Side-chain changes in a minibinder for a RiboL-PSP-HEPN domain protein

The starting design is a helical minibinder of 88 residues that lies across helices and a loop of its target, a RiboL-PSP-HEPN domain-containing protein from Pseudomonadota. Every complex described here is a model, and every binding outcome is a prediction rather than a measurement.

Target sequence, possibly one domain of the protein: MPVLQTAKDHFDTDLARARALMNNSAAVPVCEHDILRSALMFAVGACDAYFADAYADLISRALRAKELEPAIAFPDRLNNLRMPVTAILRTTNIPGWRWRMAARELVEKENVLSFYQIKSLFNQFFPPKRGLLSRDRVLAWITDPQAKHRHFGLSASQLAAVPAANLEAAKQKALEHFETKLSTVFQRRHDCIHCCDRPKSAIQTINLSAVQKKIEDVEFLVNRCHAELRTQFGAYLTGLGFSGATRNQVMV

Starting binder sequence: DDDDRDRDRERDRLIRRFTEFLEDYREKNGKDAKSILDKFDDNDDIIIDAFLYMRDNGPDDLDKLLEFLKKEYGVDFDVDDDLRRRFR

Computed backbone of the complex, before any changes:
Amino acid sequence: MPVLQTAKDHFDTDLARARALMNNSAAVPVCEHDILRSALMFAVGACDAYFADAYADLISRALRAKELEPAIAFPDRLNNLRMPVTAILRTTNIPGWRWRMAARELVEKENVLSFYQIKSLFNQFFPPKRGLLSRDRVLAWITDPQAKHRHFGLSASQLAAVPAANLEAAKQKALEHFETKLSTVFQRRHDCIHCCDRPKSAIQTINLSAVQKKIEDVEFLVNRCHAELRTQFGAYLTGLGFSGATRNQVMV
Amino acid sequence: DDDDRDRDRERDRLIRRFTEFLEDYREKNGKDAKSILDKFDDNDDIIIDAFLYMRDNGPDDLDKLLEFLKKEYGVDFDVDDDLRRRFR
Repeated sequence: MPVLQTAKDHFDTDLARARALMNNSAAVPVCEHDILRSALMFAVGACDAYFADAYADLISRALRAKELEPAIAFPDRLNNLRMPVTAILRTTNIPGWRWRMAARELVEKENVLSFYQIKSLFNQFFPPKRGLLSRDRVLAWITDPQAKHRHFGLSASQLAAVPAANLEAAKQKALEHFETKLSTVFQRRHDCIHCCDRPKSAIQTINLSAVQKKIEDVEFLVNRCHAELRTQFGAYLTGLGFSGATRNQVMV
Repeated sequence: DDDDRDRDRERDRLIRRFTEFLEDYREKNGKDAKSILDKFDDNDDIIIDAFLYMRDNGPDDLDKLLEFLKKEYGVDFDVDDDLRRRFR
């Protein structure tokens, strides 16, 4: 299975389930708004599951590479992983399954619902200061074919038209717009789960258009992160010193 | 990394403060709040611009924040001293 492909396939399936809930919400008028809340919770849950599954996949493949070439030194980050002994001791005839199950248990209790937590899990696979969700990587997404004005508060053509004197301010605002947009999606799901969407005294309003936009925003985030993680993992193993044969074996 | 965590916490705090104001506004004004809140159409841009305004200008002056939003989005909140106190 190609690197991260199972995590992505599960995400795409689960996002389709969220969309099905959203698109059928009006069929049960008495529950319409709670079906919409359920669709939002499913979409953000799919996002969380993607990053948990992706982390487990990358860790398990790194551990398989170490089994194949034990002489290659692991960085401290990998050497200091703490895994449940019971996950390691499980019997299986599937190659690498033991490491995959151990890595999954490592992350199953983690909450991956913030930019800080996503960065914390994945920065180890990237060059210093150019990690997942770093400024330059996020700003490069403005020109992605899937990017929309609402993701960044401006389009690629608008950014290109910004005078040089104002360019850094416009980039900073675009970055903060993106981060804040996704943070409000994560916070809304938190409200749905932890206080039944009543964070203070009244149930917050919700509608189909808002849920649709939030699902699309989650989809954009995961698609961009998936592409970057998939591209970067091979370079990470190369930088650790693993041979081409080992990298090919653990990345398929 | 601690700086990133602190930035995330401050963002969430300011967004929560404004969204709680919207909740208080709906509670106090009932159906009369509908015309303003429908203009948002769950549009995150207004919430994002409110956050950016509070970060850049300080979070303590609700009247200045609402004048900014009136200028940018044409929304005209009807606030009293009780709502101002709740915003704190």

Residues numbered above 100 belong to the target, and all others named here belong to the binder. The binder's first helix runs from target Tyr116 and Lys119, past Glu179 and Thr180, to the loop around Lys200 and Ser201. Its third helix rests on the target helix bearing Glu176, His177, Thr180 and Lys181. Each mutant is compared with the parent sequence, meaning the best design so far.

The first mutation modeled is Ile48Val, and it appears to enhance binding. On the third helix, valine keeps isoleucine's contacts with target His177, Thr180 and Lys181, so the extra carbon seems unnecessary. Elsewhere, binder Arg5 and Asp8 gain contacts with Tyr116, while Asp44 loses a salt bridge to Lys214. The local contacts alone do not explain the gain. This mutant becomes the parent sequence.

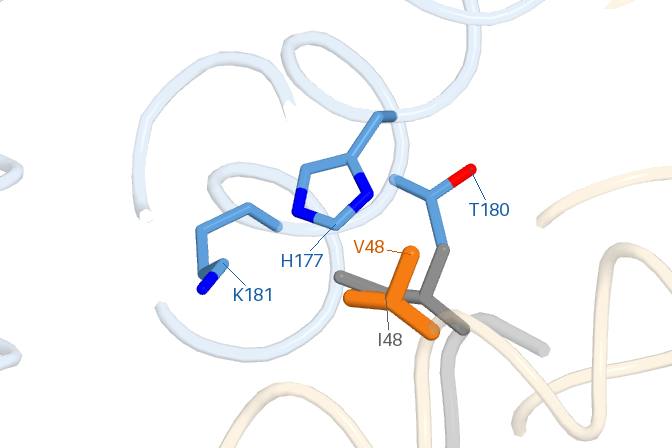
Ile48Val, with the old side chain in gray, the new one in orange, and target His177, Thr180 and Lys181 in blue. Dashes in these pictures mark polar contacts in a single prediction; the text follows the consensus of the predictions, so the two can differ.

If the binder acquires Arg16Asp, the complex is predicted to be less stable. Arg16, on the first helix, lies against target Gln187 and forms a salt bridge with Asp191, whereas aspartate makes no lasting contact. A short, negative side chain probably suits this acidic partner poorly, and Arg16 stays.

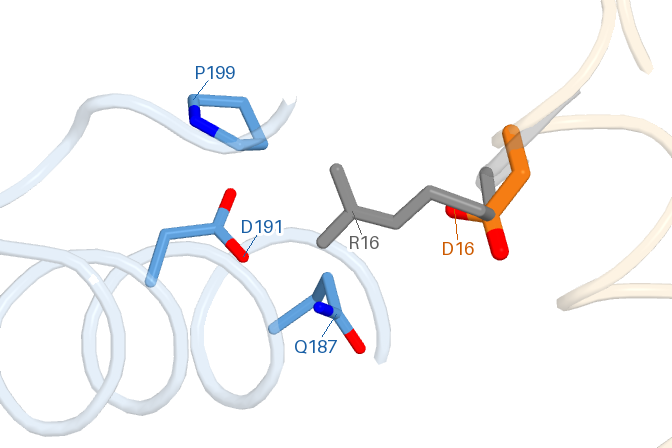
Arg16Asp beside target Gln187, Asp191 and Pro199.

In predicted binding, the Val48Ser+Leu52Tyr mutant is severely impaired. In the parent sequence, these third-helix residues cover target Lys173, Glu176, His177, Thr180 and Lys181. The mutant cannot be placed on the target with confidence, so its contacts are unknown. A small polar serine and a bulky tyrosine could each disturb that packing, but their effects cannot be separated. Neither is kept.

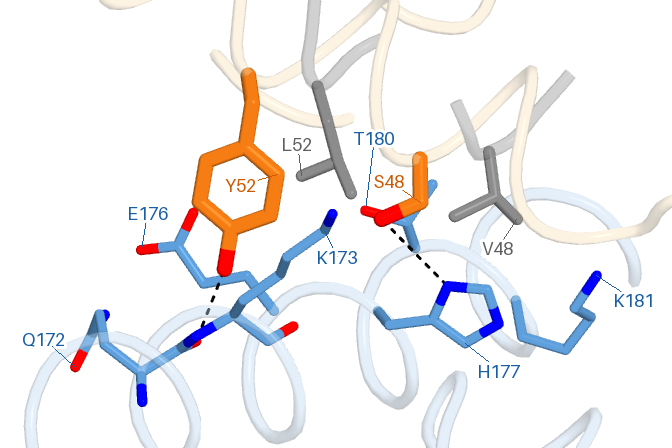
Val48Ser+Leu52Tyr with target Lys173, Glu176, His177, Thr180 and Lys181.

Set against the parent sequence, Asp12Asn+Glu23Gln is expected to bind more tightly. Both mutations remove a negative charge from the first helix. Asp12 has a backbone hydrogen bond to target Gln187, while Asn12 only grazes Ser183 and Gln187. Gln23 keeps glutamate's contacts with Lys200 and Gln204, adds Pro199 and Ala202, and makes backbone-mediated hydrogen bonds with Ser201 and Ala202. A closer fit to the loop may help, although neither mutation is tested alone. Both are carried forward.

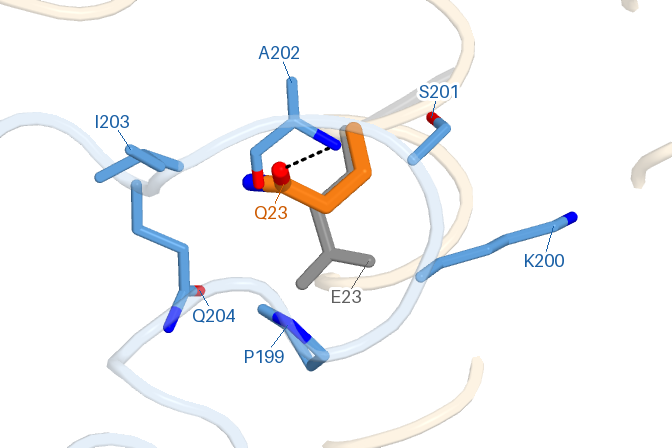
Glu23Gln beside the target loop from Pro199 to Gln204.

Asp8Glu gives a predicted gain in affinity. Near the start of the first helix, Asp8 simply rests against target Tyr116. Glutamate contacts Ser114, Phe115 and Tyr116, hydrogen bonding to Ser114 and to the backbone of the other two. The charge is unchanged, so the likely benefit is reach: one more methylene brings the carboxylate to its partners. Glu8 joins the parent sequence.

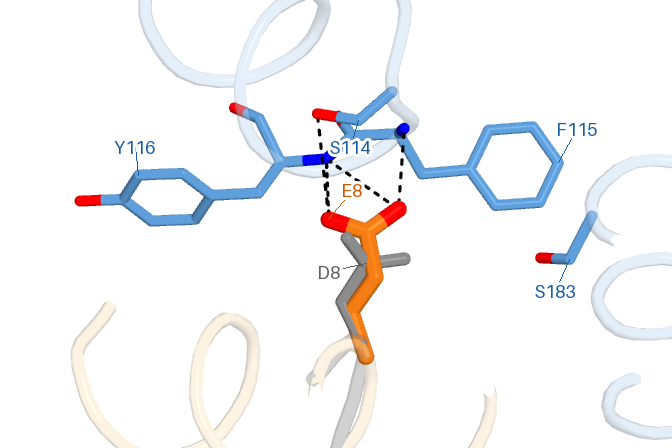
Asp8Glu with target Ser114, Phe115 and Tyr116.

When Leu37Lys is modeled, it appears to impair binding greatly. Leu37, on the second helix, packs against target Thr205, which lysine hardly reaches. Binder Gln23 and Asp24 also lose hydrogen bonds to Ser201, though Gln23 gains one to Ala202. A branched nonpolar side chain may seat this loop better than a flexible charged one. Leu37 is retained.

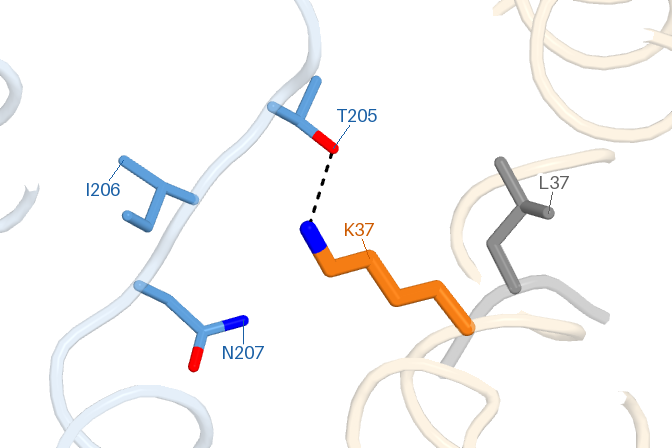
Leu37Lys near target Thr205, Ile206 and Asn207, with the old binder laid onto the new pose.

With Arg26Leu+Leu52Pro, the complex is expected to be less stable. Arg26, on the first helix, lies against target Ala202 and Thr205 and hydrogen bonds to the Ile203 backbone, while leucine merely brushes Ala202. Pro52 gives up most of leucine's contact with Lys173 and Glu176. Proline also lacks the backbone NH that a helix needs, so either mutation could be responsible. Both are dropped.

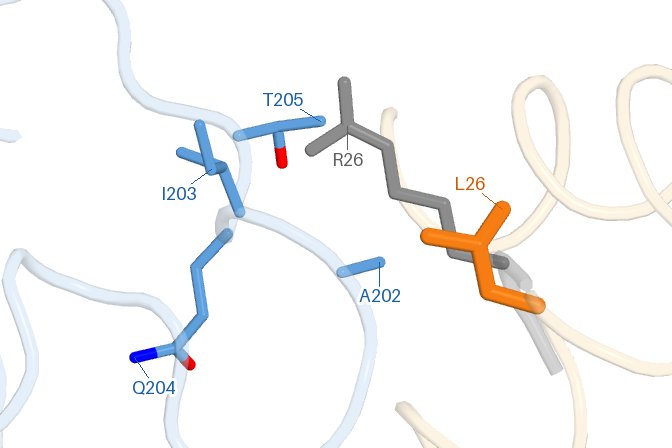
Arg26Leu beside target Ala202, Ile203, Gln204 and Thr205.

Computed binding for the Leu52Gln mutant is impaired. Glutamine still touches target Lys173 and adds a hydrogen bond to its backbone, but loses leucine's packing against Glu176. First-helix contacts with Ser201 also disappear. The new hydrogen bond apparently does not repay these losses, and Leu52 stays.

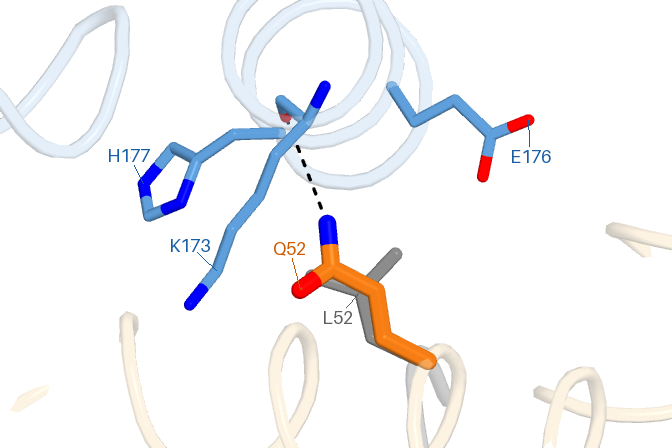
Leu52Gln with target Lys173, Glu176 and His177.

Compared with the parent sequence, Asp4Glu+Arg11Trp is predicted to bind far more weakly. On the first helix, Glu4 preserves the salt bridge to target Lys119 and adds contact with Tyr116. Trp11 still touches Thr180 but loses arginine's packing and salt bridge with Glu179. The contacts point toward position 11, though this pair alone cannot establish that. Neither mutation is kept.

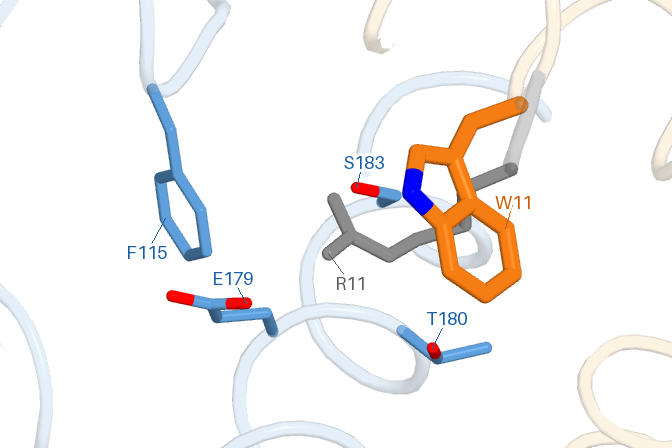
Arg11Trp among target Phe115, Glu179, Thr180 and Ser183.

Arg11Asn gives a large predicted loss of affinity. The short, neutral asparagine has no stable contact where arginine engages target Glu179 and Thr180, and the salt bridge from binder Asp4 to Lys119 goes too. This single mutation shows that Arg11 matters in the models, probably because it supplies both length and positive charge. Arg11 remains.

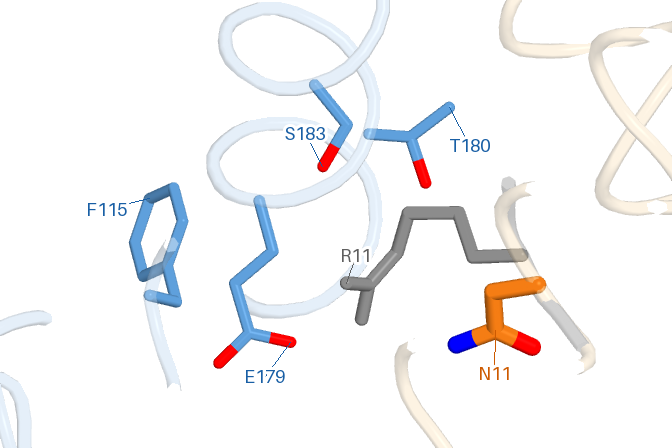
Arg11Asn among target Phe115, Glu179, Thr180 and Ser183.

The next mutation modeled is Phe51Tyr, and it appears to weaken binding. Both rings pack from the third helix against target Thr180, and the added hydroxyl finds no hydrogen-bond partner on the target. First-helix contacts with Ser201 are lost, but nothing at position 51 clearly explains why. The parent sequence is unchanged.

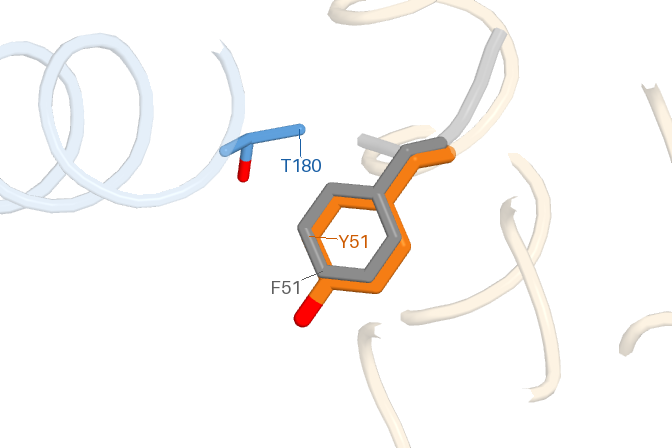
Phe51Tyr beside target Thr180.

If the binder takes on Gln23Ala+Asp56His, the complex is predicted to be more stable. Ala23 gives up glutamine's contacts with target Pro199, Lys200 and Gln204 but keeps its own backbone hydrogen bond to Ser201. On the third helix, Asp56 has no lasting contact, and His56 lightly touches Glu176. Alanine favors helices, and removing an acid near Glu176 may ease repulsion, but neither explanation is isolated. Both mutations enter the parent sequence.

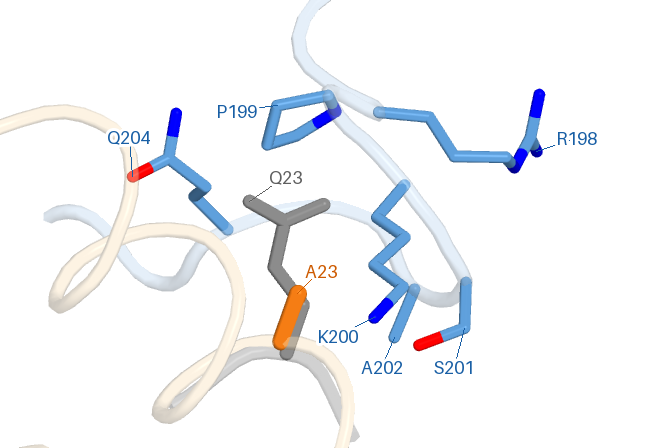
Gln23Ala beside target Pro199, Lys200, Ser201 and Gln204.

Modeled binding is impaired in the Asp24Ala mutant. Asp24, on the first helix, forms a salt bridge with target Lys200 and hydrogen bonds with Ser201. Alanine holds neither, and neighboring Ala23 loses its bond to Ser201, although Glu27 gains one. Unlike position 23, this position seems to need its polar side chain to hold the loop. Asp24 stays.

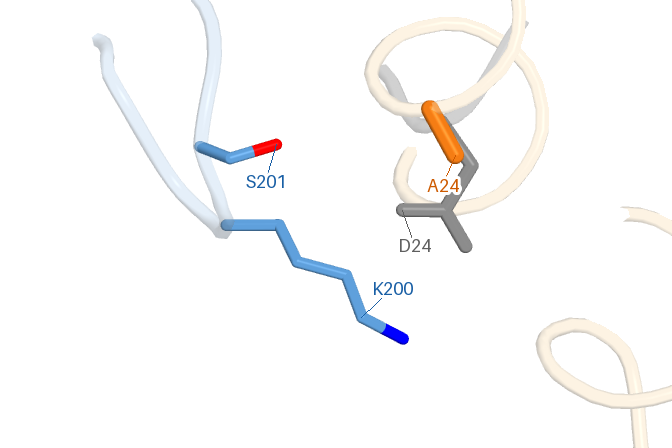
Asp24Ala with target Lys200 and Ser201.

Against the parent sequence, Arg55Pro is expected to bind more weakly. Arg55 forms a salt bridge with target Glu176, and proline offers no contact in return. Binder Asp41 also loses its hold on Thr205 and Ile206. The cost could come from the missing charge, from distortion of the third helix, or from both. Arg55 is retained.

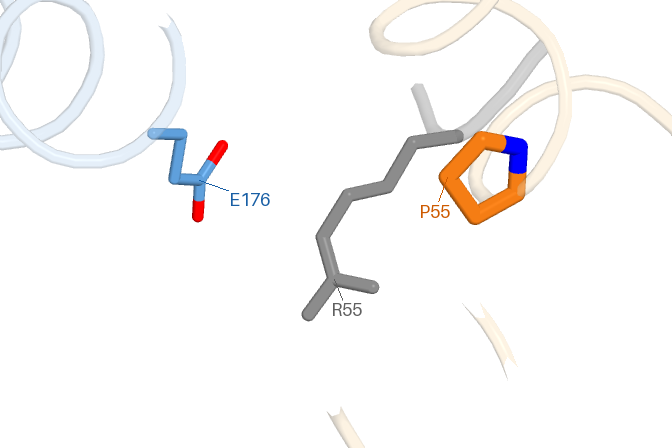
Arg55Pro beside target Glu176.

Asp24Trp+Val48Ser brings a large drop in predicted affinity. Trp24 lies against target Lys200 but lacks aspartate's salt bridge and its hydrogen bonds to Ser201. Ser48 keeps valine's contacts with His177 and Thr180 but loses Lys181. Each change plausibly costs something, in unknown proportions, and neither is carried forward.

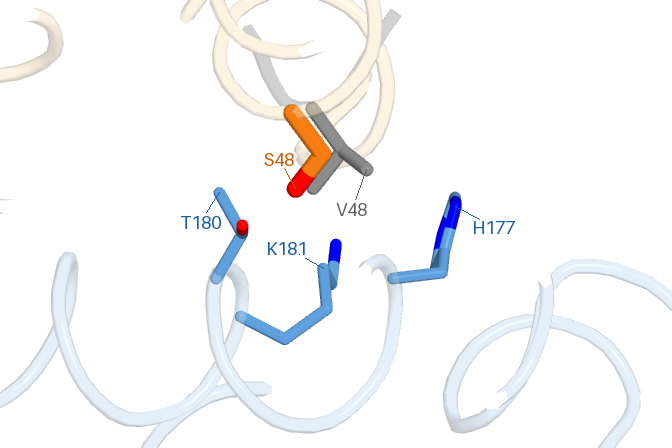
Val48Ser with target His177, Thr180 and Lys181.

Modeling Arg26Tyr suggests that it impairs binding. Tyrosine keeps the contact with target Thr205 but loses Ala202 and the hydrogen bond to the Ile203 backbone, and binder Leu37 slips off Thr205. Leucine at this position also lacks that bond, which suggests that arginine's long, flexible hydrogen-bond donor suits the loop. Arg26 stays.

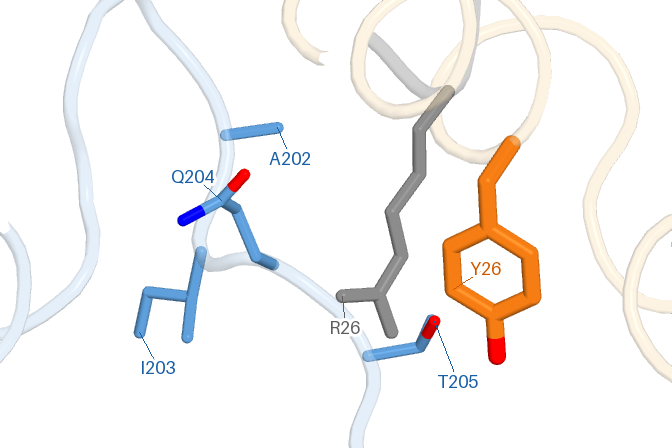
Arg26Tyr beside target Ala202, Ile203, Gln204 and Thr205.

With Asp38Lys+Phe51Val, the complex is predicted to be more stable. Position 38, on the second helix, makes no lasting target contact before or after. Val51 touches Thr180 as phenylalanine does, while binder Ile15 and Ile47 lose contacts with Thr180 and Thr184, respectively. The contacts do not explain the gain, and neither mutation can be credited alone. Both are kept.

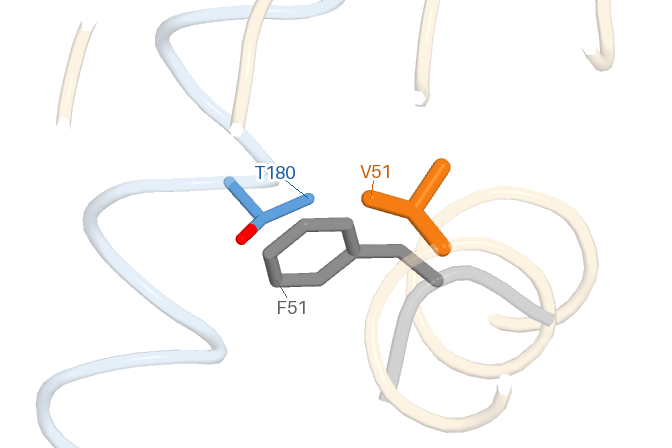
Phe51Val beside target Thr180.

This mutant is the best of the series and is predicted to bind far better than the starting design, with a confidently modeled interface. Relative to the start, it carries Asp8Glu+Asp12Asn+Glu23Ala+Asp38Lys+Ile48Val+Phe51Val+Asp56His.

Final binder sequence: DDDDRDRERERNRLIRRFTEFLADYREKNGKDAKSILKKFDDNDDIIVDAVLYMRHNGPDDLDKLLEFLKKEYGVDFDVDDDLRRRFR

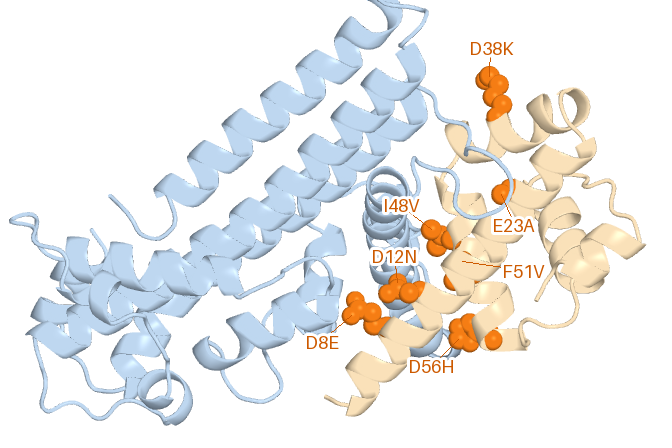
The final complex, with the target in pale blue, the binder in pale orange, and side chains that differ from the start as orange spheres.

Along the binder's first helix, the predictions favor charged side chains that reach specific target partners: Glu8 for Ser114 through Tyr116, Arg11 for Glu179, Asp24 for Lys200 and Ser201, and Arg26 for the Ile203 backbone. Arginine is also preferred to aspartate at position 16, near Asp191. Position 23 can be as small as alanine, since its backbone makes the hydrogen bond. On the second helix, leucine is strongly preferred to lysine at position 37, against Thr205.

On the third helix, the predictions favor aliphatic side chains at positions 48, 51 and 52, covering target Glu176, His177, Thr180 and Lys181, although Val51 is supported only as part of a pair. Polar contacts border this patch in the final model, with Asp44 and Asp45 pairing with Lys181 and His56 hydrogen bonding to Glu176. The changes to avoid are stripping away the first helix's key salt bridges, making the packing residues more polar, and putting proline into the third helix.